The target is a single-stranded DNA-binding protein from Gemmatimonadota: MSRSVNKIILVGHAGRDPEVRETQSGSKVASLSLATNHRVGTGDDAEERTEWHRLTLWNRLALFAEEYVRKGDRVYVEGRLEYDAYERDGVTIPTAEVHVRELVLLSPPKAQESEVAA

The starting binder was a nanobody (VHH): QVQLQESGGGLVQPGGSLRLSCAASGFTISSYLMSWVRQAPGEGREWVSSILGSGGFTYYADSVKGRFTIARDNVKNTLYLLMDSLKSDDTAVYYCAKMPMVTEDSSSDFYWGQGTQVTVSS

The predicted pose of the binder on its target:
């Protein structure tokens, strides 16, 4: 058992088709952006706000995303939140990513030859 | 060998009700996200409703919210769609679907059944 809990659960829409690449070690990695909406404020001042989440998928998950996920698809994801940073002009810029551990496609896939009718 | 068999479709007047059933075999429906998807003539597939595996949380397309209810019977391994206040726009073939998913250890593909025709007309 873990001594801590780090779990992110999101349901949202893919902002673009996943970007998939292969590392030098042969691992597959995919990037995906996911939009979620929520309301901020109360009463007449309430506004809808969109948050964009950066998702990282490795190996089996990357291949699955490449096969099934397209721009506009609705997905459920579970994963862990990971913080990182990069430098630009001497300034450290923090980043946040969700490392996906489970993905369920909520939109019916487009007609594909790999589909199997039961 | 995943199998999904839909039934319960038919001809109904506007404002009427139907209950669709989907008998599943080869897997346990409570372990997966199960969905109803429909396809009207000349249209693409449209998501209707889903029920999440372990938690039983339900989700609906805006076009059916308040009129349709998704349910399941884990003992019979059967998914249901209870449709009330039917409109002509609901005319379609309705499919029961096992939605594709992936984890670090496994993946499963999309499966859907043969479908059942629902026709709403006077």
């Amino acid at each position: 058992m873990s001594r801590s809990v780090n779990k992110i659960i999101l349901v949202g829409h893919a902002g673009r088709d996943p970007e998939v690449r292969e590392t030098q070690s042969g691992s597959k990695v995919a990037s995906l952006s996911l939009a979620t909406n929520h309301r901020v404020g109360t009463g007449d001042d309430a506004e809808e706000r969109t948050e964009w989440h950066r998702l990282t998928l490795w190996n089996r998950l990357a291949l699955f995303a490449e096969e099934y996920v397209r721009k506009g698809d609705r997905v459920y994801v579970e994963g862990r939140l990971e913080y990182d940073a990069y430098e630009r002009d001497g300034v450290t810029i923090p980043t946040a990513e969700v490392h996906v551990r489970e993905l369920v496609l909520l939109s019916p896939p487009k007609a594909q030859e790999s589909e199997v009718a039961a | 060998q995943v199998q999904l068999q839909e039934s319960g479709g038919g001809l109904v007047q506007p404002g009427g009700s139907l209950r669709l059933s989907c008998a599943a075999s080869g897997f346990t429906i409570s372990s997966y996200l199960m969905s109803w998807v429909r396809q009207a003539p000349g249209e693409g597939r449209e998501w209707v409703s889903s029920i999440l595996g372990s938690g039983g949380f339900t989700y609906y397309a805006d076009s059916v919210k308040g009129r349709f209810t998704i349910a399941r019977d884990n003992v019979k391994n059967t998914l249901y769609l209870l449709m009330d206040s039917l409109k002509s726009d609901d005319t379609a073939v309705y499919y029961c679907a096992k939605m594709p998913m992936v984890t670090e250890d496994s993946s499963s593909d999309f499966y859907w059944g043969q479908g059942t025709q629902v026709t709403v007309s006077s």

Residues are numbered sequentially along each chain, without an antibody numbering scheme. The site centered on a target strand, Arg101 to Leu105, flanked by a helix bearing Arg60, Leu61 and Phe64 and a loop bearing Leu106, Pro108 and Pro109. The binder's CDR3 formed backbone hydrogen bonds with the strand, while its CDR1 and framework met the loop. All structures and outcomes here were computed, and none was confirmed by experiment.

The first variant, P100L, replaced a CDR3 proline that lay against target Phe64, Tyr68 and Leu105 and shared a backbone hydrogen bond with Leu105. Predicted affinity decreased. Leucine kept those contacts and reached target Pro109, but binder Asp109 and Phe110 lost their hydrogen bonds to Tyr68, suggesting that the larger side chain shifted CDR3.

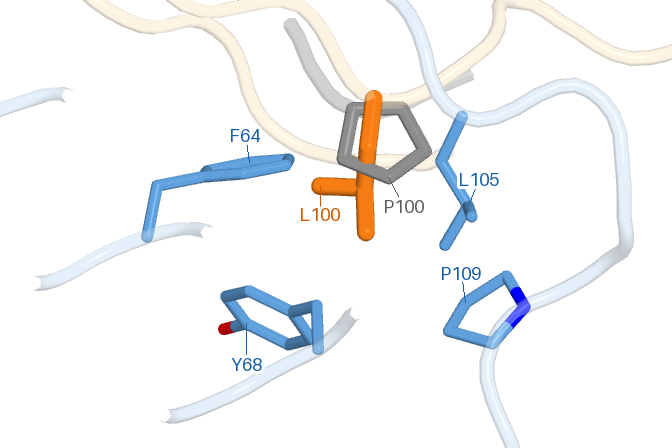
P100L is shown with the old side chain in gray, the new one in orange, and target Phe64, Tyr68, Leu105 and Pro109 in blue. Each close-up shows one of several predicted models, with close polar atoms joined by dashes; the discussion ignores those that don't recur across predictions.

P100A/E104A changed the same proline along with binder Glu104, which held target Arg101 through a salt bridge and hydrogen-bonded through its backbone to Arg101 and Arg60. The calculation disfavored the pair. Both alanines only grazed the target, so CDR3 probably loosened from the strand, though neither change can be blamed alone.

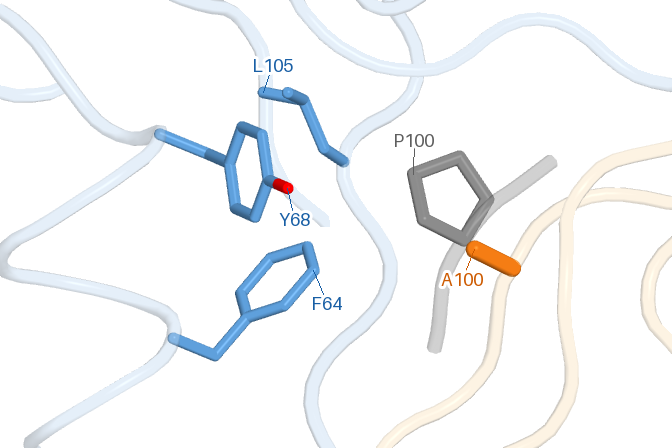
P100A is shown beside target Phe64, Tyr68 and Leu105.

E104Y/S107D replaced that salt-bridging glutamate and a CDR3 serine resting against target Arg60. Computed binding went down sharply, and the binder could not be placed reliably. Losing the charge pair may have contributed, but the two effects could not be separated.

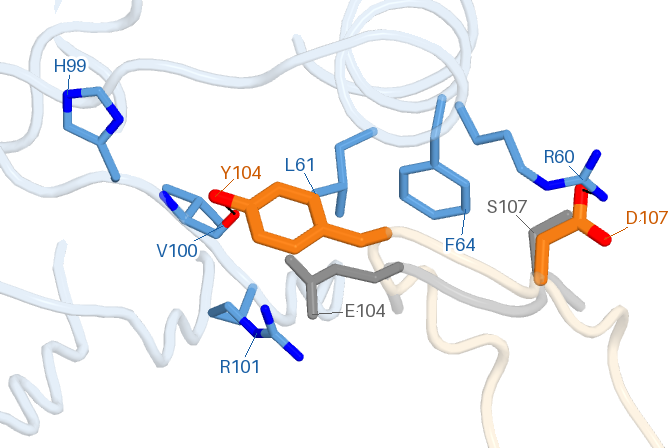
E104Y/S107D is shown near target Arg60, Leu61, Phe64 and Arg101.

V102P altered a CDR3 valine nestled among target Arg60, Leu61, Phe64 and Leu103, its backbone paired with that of Leu103. The change was predicted to diminish binding greatly, and no dependable binding mode emerged. Proline lacks an amide hydrogen and restricts the backbone, so it probably disrupted the strand pairing.

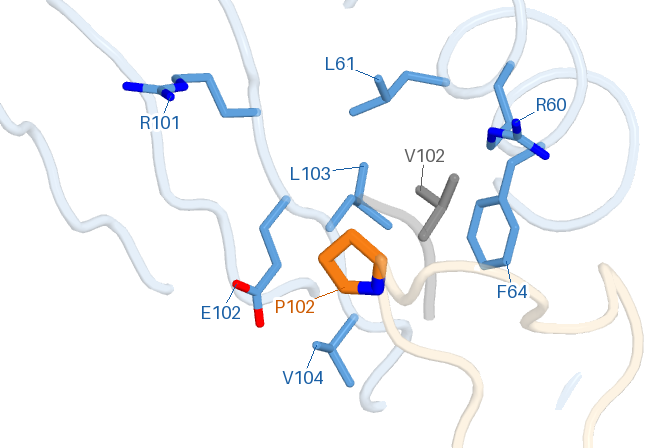
V102P is overlaid on the earlier design's pose, among target Arg60, Leu61, Phe64 and Leu103.

M101F/E104Y put aromatic rings in place of binder Met101, which touched target Glu102 and Val104, and binder Glu104, the partner of target Arg101. This was expected to reduce affinity. The phenylalanine retained only Val104, while the tyrosine stayed against Arg101 without the salt bridge or the hydrogen bond to Arg60. Losses at either position could account for the result.

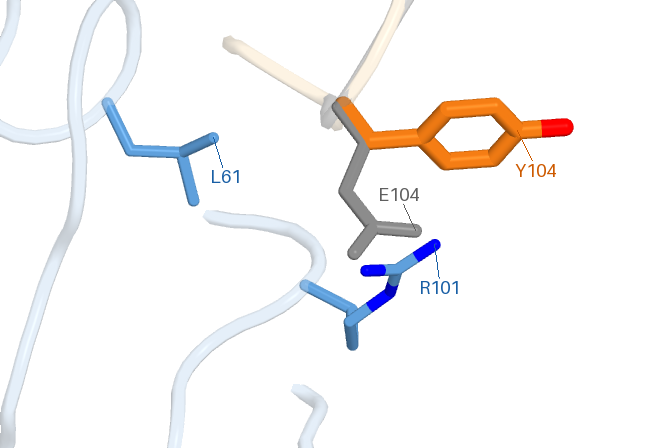
E104Y is shown with target Leu61 and Arg101.

Y111L exchanged a CDR3 tyrosine that had no consistent contact with the target. Computed binding went down. Leucine found no steady partner either, so the contacts did not explain the decline.

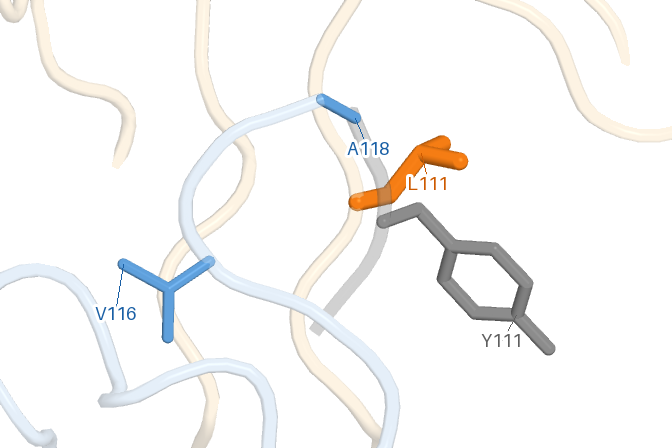
Y111L is shown near target Val116 and Ala118.

S108L enlarged a CDR3 serine that only brushed target Phe64. Predicted affinity decreased steeply, and the binder's placement became uncertain. The loop may need a small or polar residue here to hold its shape.

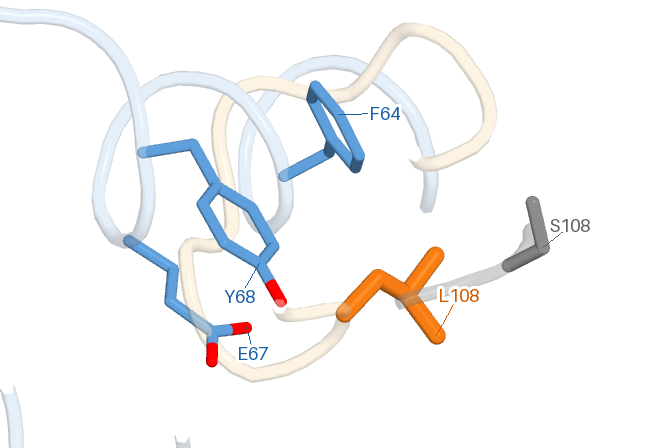
S108L is overlaid on the earlier design's pose, beside target Phe64, Glu67 and Tyr68.

L33W/M99I changed CDR1 Leu33, which contacted target Val104 and Leu106, and CDR3 Met99, which also met Leu106. The calculation strongly disfavored this variant and gave no trustworthy complex. A bulky indole or a branched isoleucine might have crowded this hydrophobic patch.

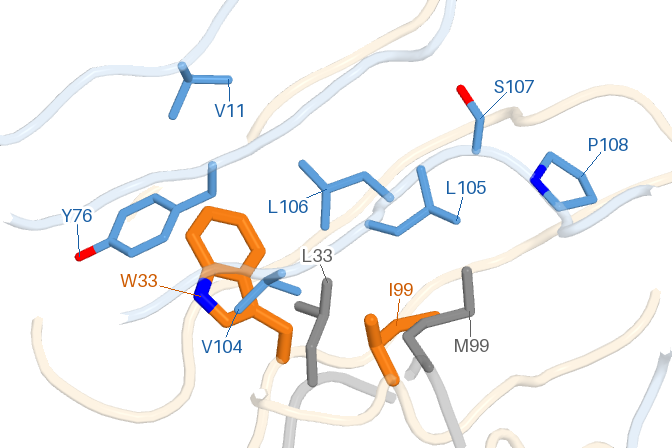
L33W/M99I is shown with target residues including Tyr76, Val104 and Leu106.

I29F, still made on the starting sequence, replaced a CDR1 isoleucine with no stable target contact. It was predicted to boost binding greatly and became the best design so far. Phe29 made no steady contact either, but binder Leu33 gained target Tyr76, and binder Trp47 gained target Arg74 and Leu106. Binder Asp109 also no longer sat near the like charge of target Glu67. The ring may have acted indirectly by settling CDR1, although the same gains had accompanied P100L and cannot be the whole explanation.

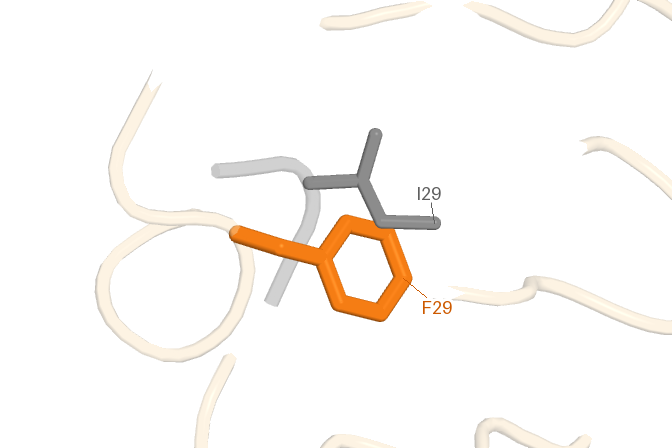
I29F is shown with no target residue close enough to be drawn.

With Phe29 carried forward, P100A/D109P replaced the proline touching target Phe64, Tyr68, Leu105 and Pro109, and the aspartate hydrogen-bonded to Tyr68. Predicted affinity increased, making this the best design so far. Ala100 kept Phe64 and the backbone bond to Leu105, while the new proline met target Val116. Binder Phe110 gained target Pro108, and binder Trp112 formed a hydrogen bond to target Glu115. Relocating the proline may have fitted CDR3 to the target's tail, but neither change was tested alone.

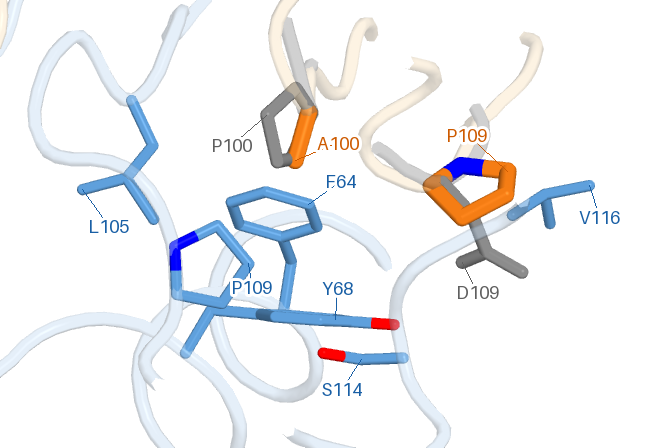
P100A/D109P is shown with target residues including Phe64, Tyr68, Leu105 and Val116.

On this new background, V102I added one carbon to the valine seated among target Arg60, Leu61, Phe64 and Leu103. Computed binding fell markedly. Isoleucine kept the same partners and backbone bond, and only the distant bond from binder Trp112 to target Glu115 disappeared. The pocket may be too snug for isoleucine, though the contacts hardly explained so large an effect.

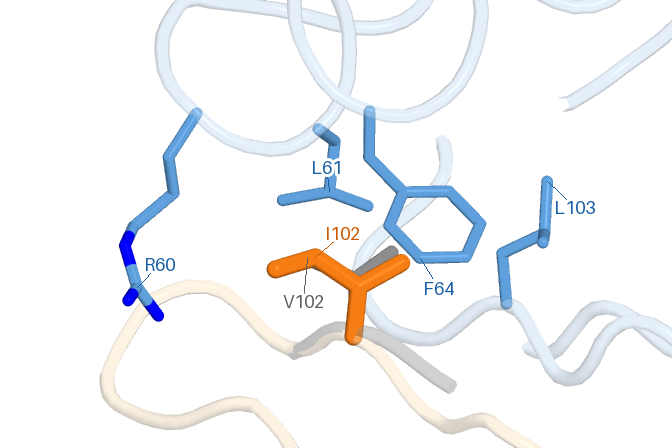
V102I is shown among target Arg60, Leu61, Phe64 and Leu103.

L33I/L52A altered two binder leucines that touched target Tyr76, with Leu33 also covering target Val104 and Leu106. The pair was expected to reduce affinity substantially. Ile33 retained its neighbors, but Ala52 in CDR2 lost Tyr76. Despite new hydrogen bonds to the target's tail, binder Arg45 lost its salt bridge to Glu115, and binder Trp47 left target Leu106. Poorer hydrophobic packing from either change was a plausible cause.

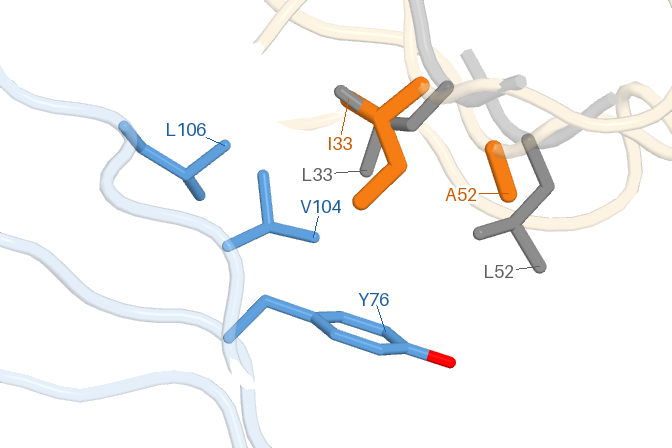
L33I/L52A is shown with target Tyr76, Val104 and Leu106.

Y59R introduced a charge where a CDR2 tyrosine leaned on target Val11. The calculation heavily disfavored it. Arginine scarcely reached Val11, and binder Phe57 now contacted that valine and target Tyr76. A flexible cation probably suited this nonpolar spot less well than an aromatic ring.

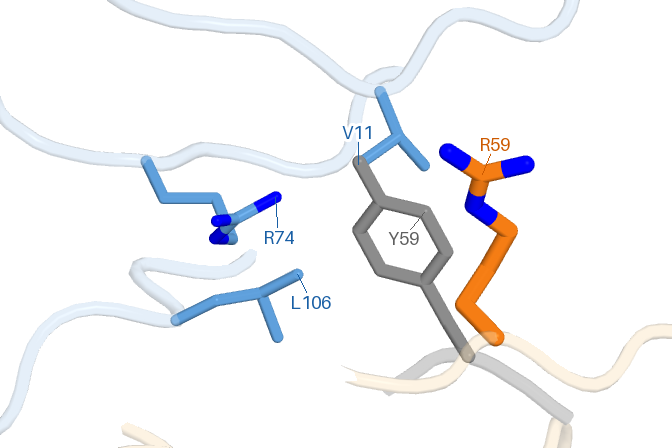
Y59R is shown with target Val11, Arg74 and Leu106.

S106Y replaced a CDR3 serine in marginal contact with target Arg60. Predicted affinity was essentially unchanged, and the serine was kept. Tyrosine also just skimmed Arg60, suggesting a position at the rim of the interface.

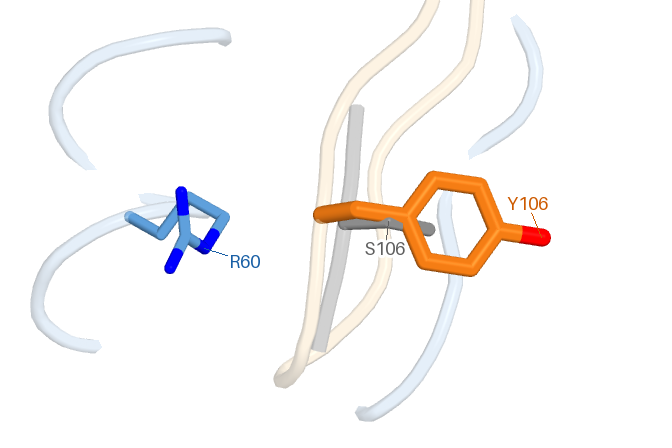
S106Y is shown beside target Arg60.

T103R changed a CDR3 threonine lying against target Glu102. Computed binding stayed about level, so the change was not carried forward. Arginine added a salt bridge to Glu102, whose benefit may have been offset by the cost of desolvating and ordering a long side chain.

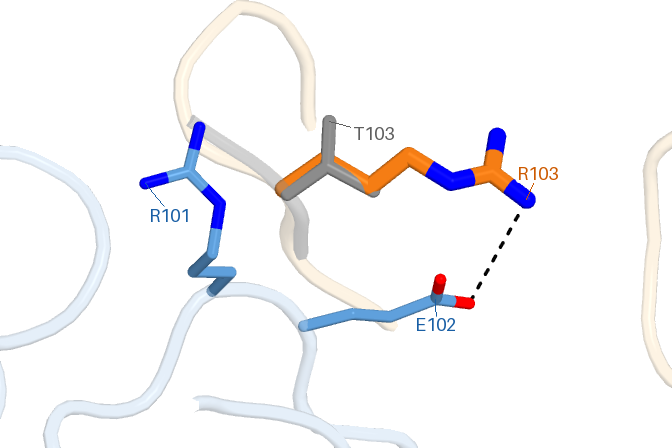
T103R is shown with target Arg101 and Glu102.

V102P was also made on the updated best design so far, again replacing the valine that met the target's helix and paired with its Leu103. It was predicted to diminish binding severely. Once more the binder had no reliable placement, consistent with a need for that backbone pairing.

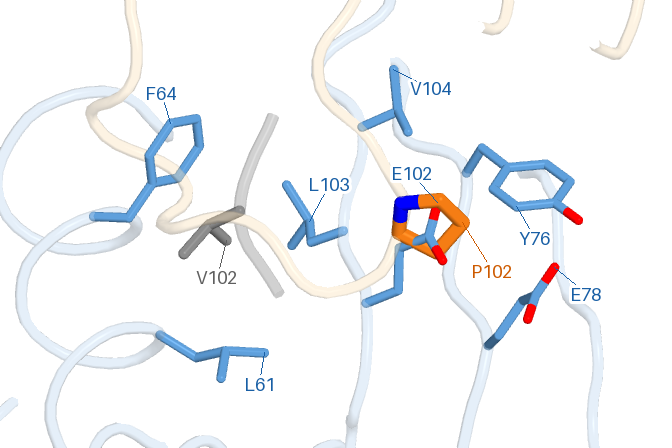
V102P is overlaid on the earlier design's pose, near target Leu61, Phe64 and Leu103.

The best design overall carried I29F/P100A/D109P, which together were expected to enhance affinity greatly over the start: QVQLQESGGGLVQPGGSLRLSCAASGFTFSSYLMSWVRQAPGEGREWVSSILGSGGFTYYADSVKGRFTIARDNVKNTLYLLMDSLKSDDTAVYYCAKMAMVTEDSSSPFYWGQGTQVTVSS

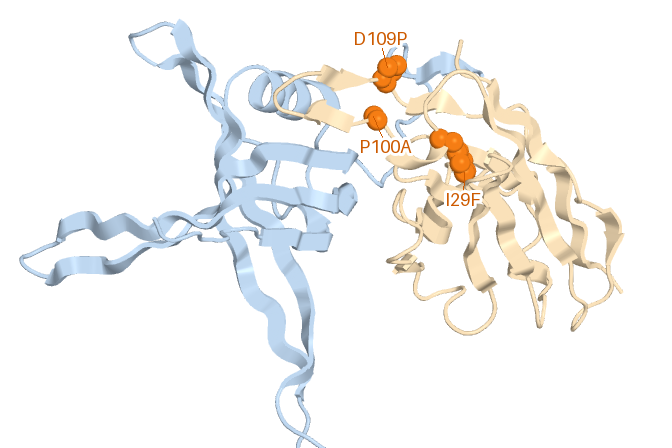
The whole final complex is shown with the target in pale blue, the binder in pale orange, and the side chains that differ from the start as orange spheres.

For this target, the predictions favored a CDR3 whose backbone at positions 100, 102 and 104 paired with target Leu105, Leu103 and Arg101. They preferred valine at binder position 102 over isoleucine or proline. Glutamate appeared to suit position 104, although it was only replaced alongside other changes. Around this core, they favored hydrophobic or aromatic binder residues, namely Leu33, Leu52, Tyr59 and Met99, over the patch formed by target Val11, Tyr76, Val104 and Leu106.

The predictions also favored phenylalanine at binder position 29, away from direct contact, and Ala100 combined with Pro109, with binder residues 109 to 112 following the target's tail. Binder positions 103 and 106 tolerated the changes tried, without gain. The calculations argued against leucine at binder positions 100, 108 or 111, arginine at 59, and a proline interrupting the central strand pairing.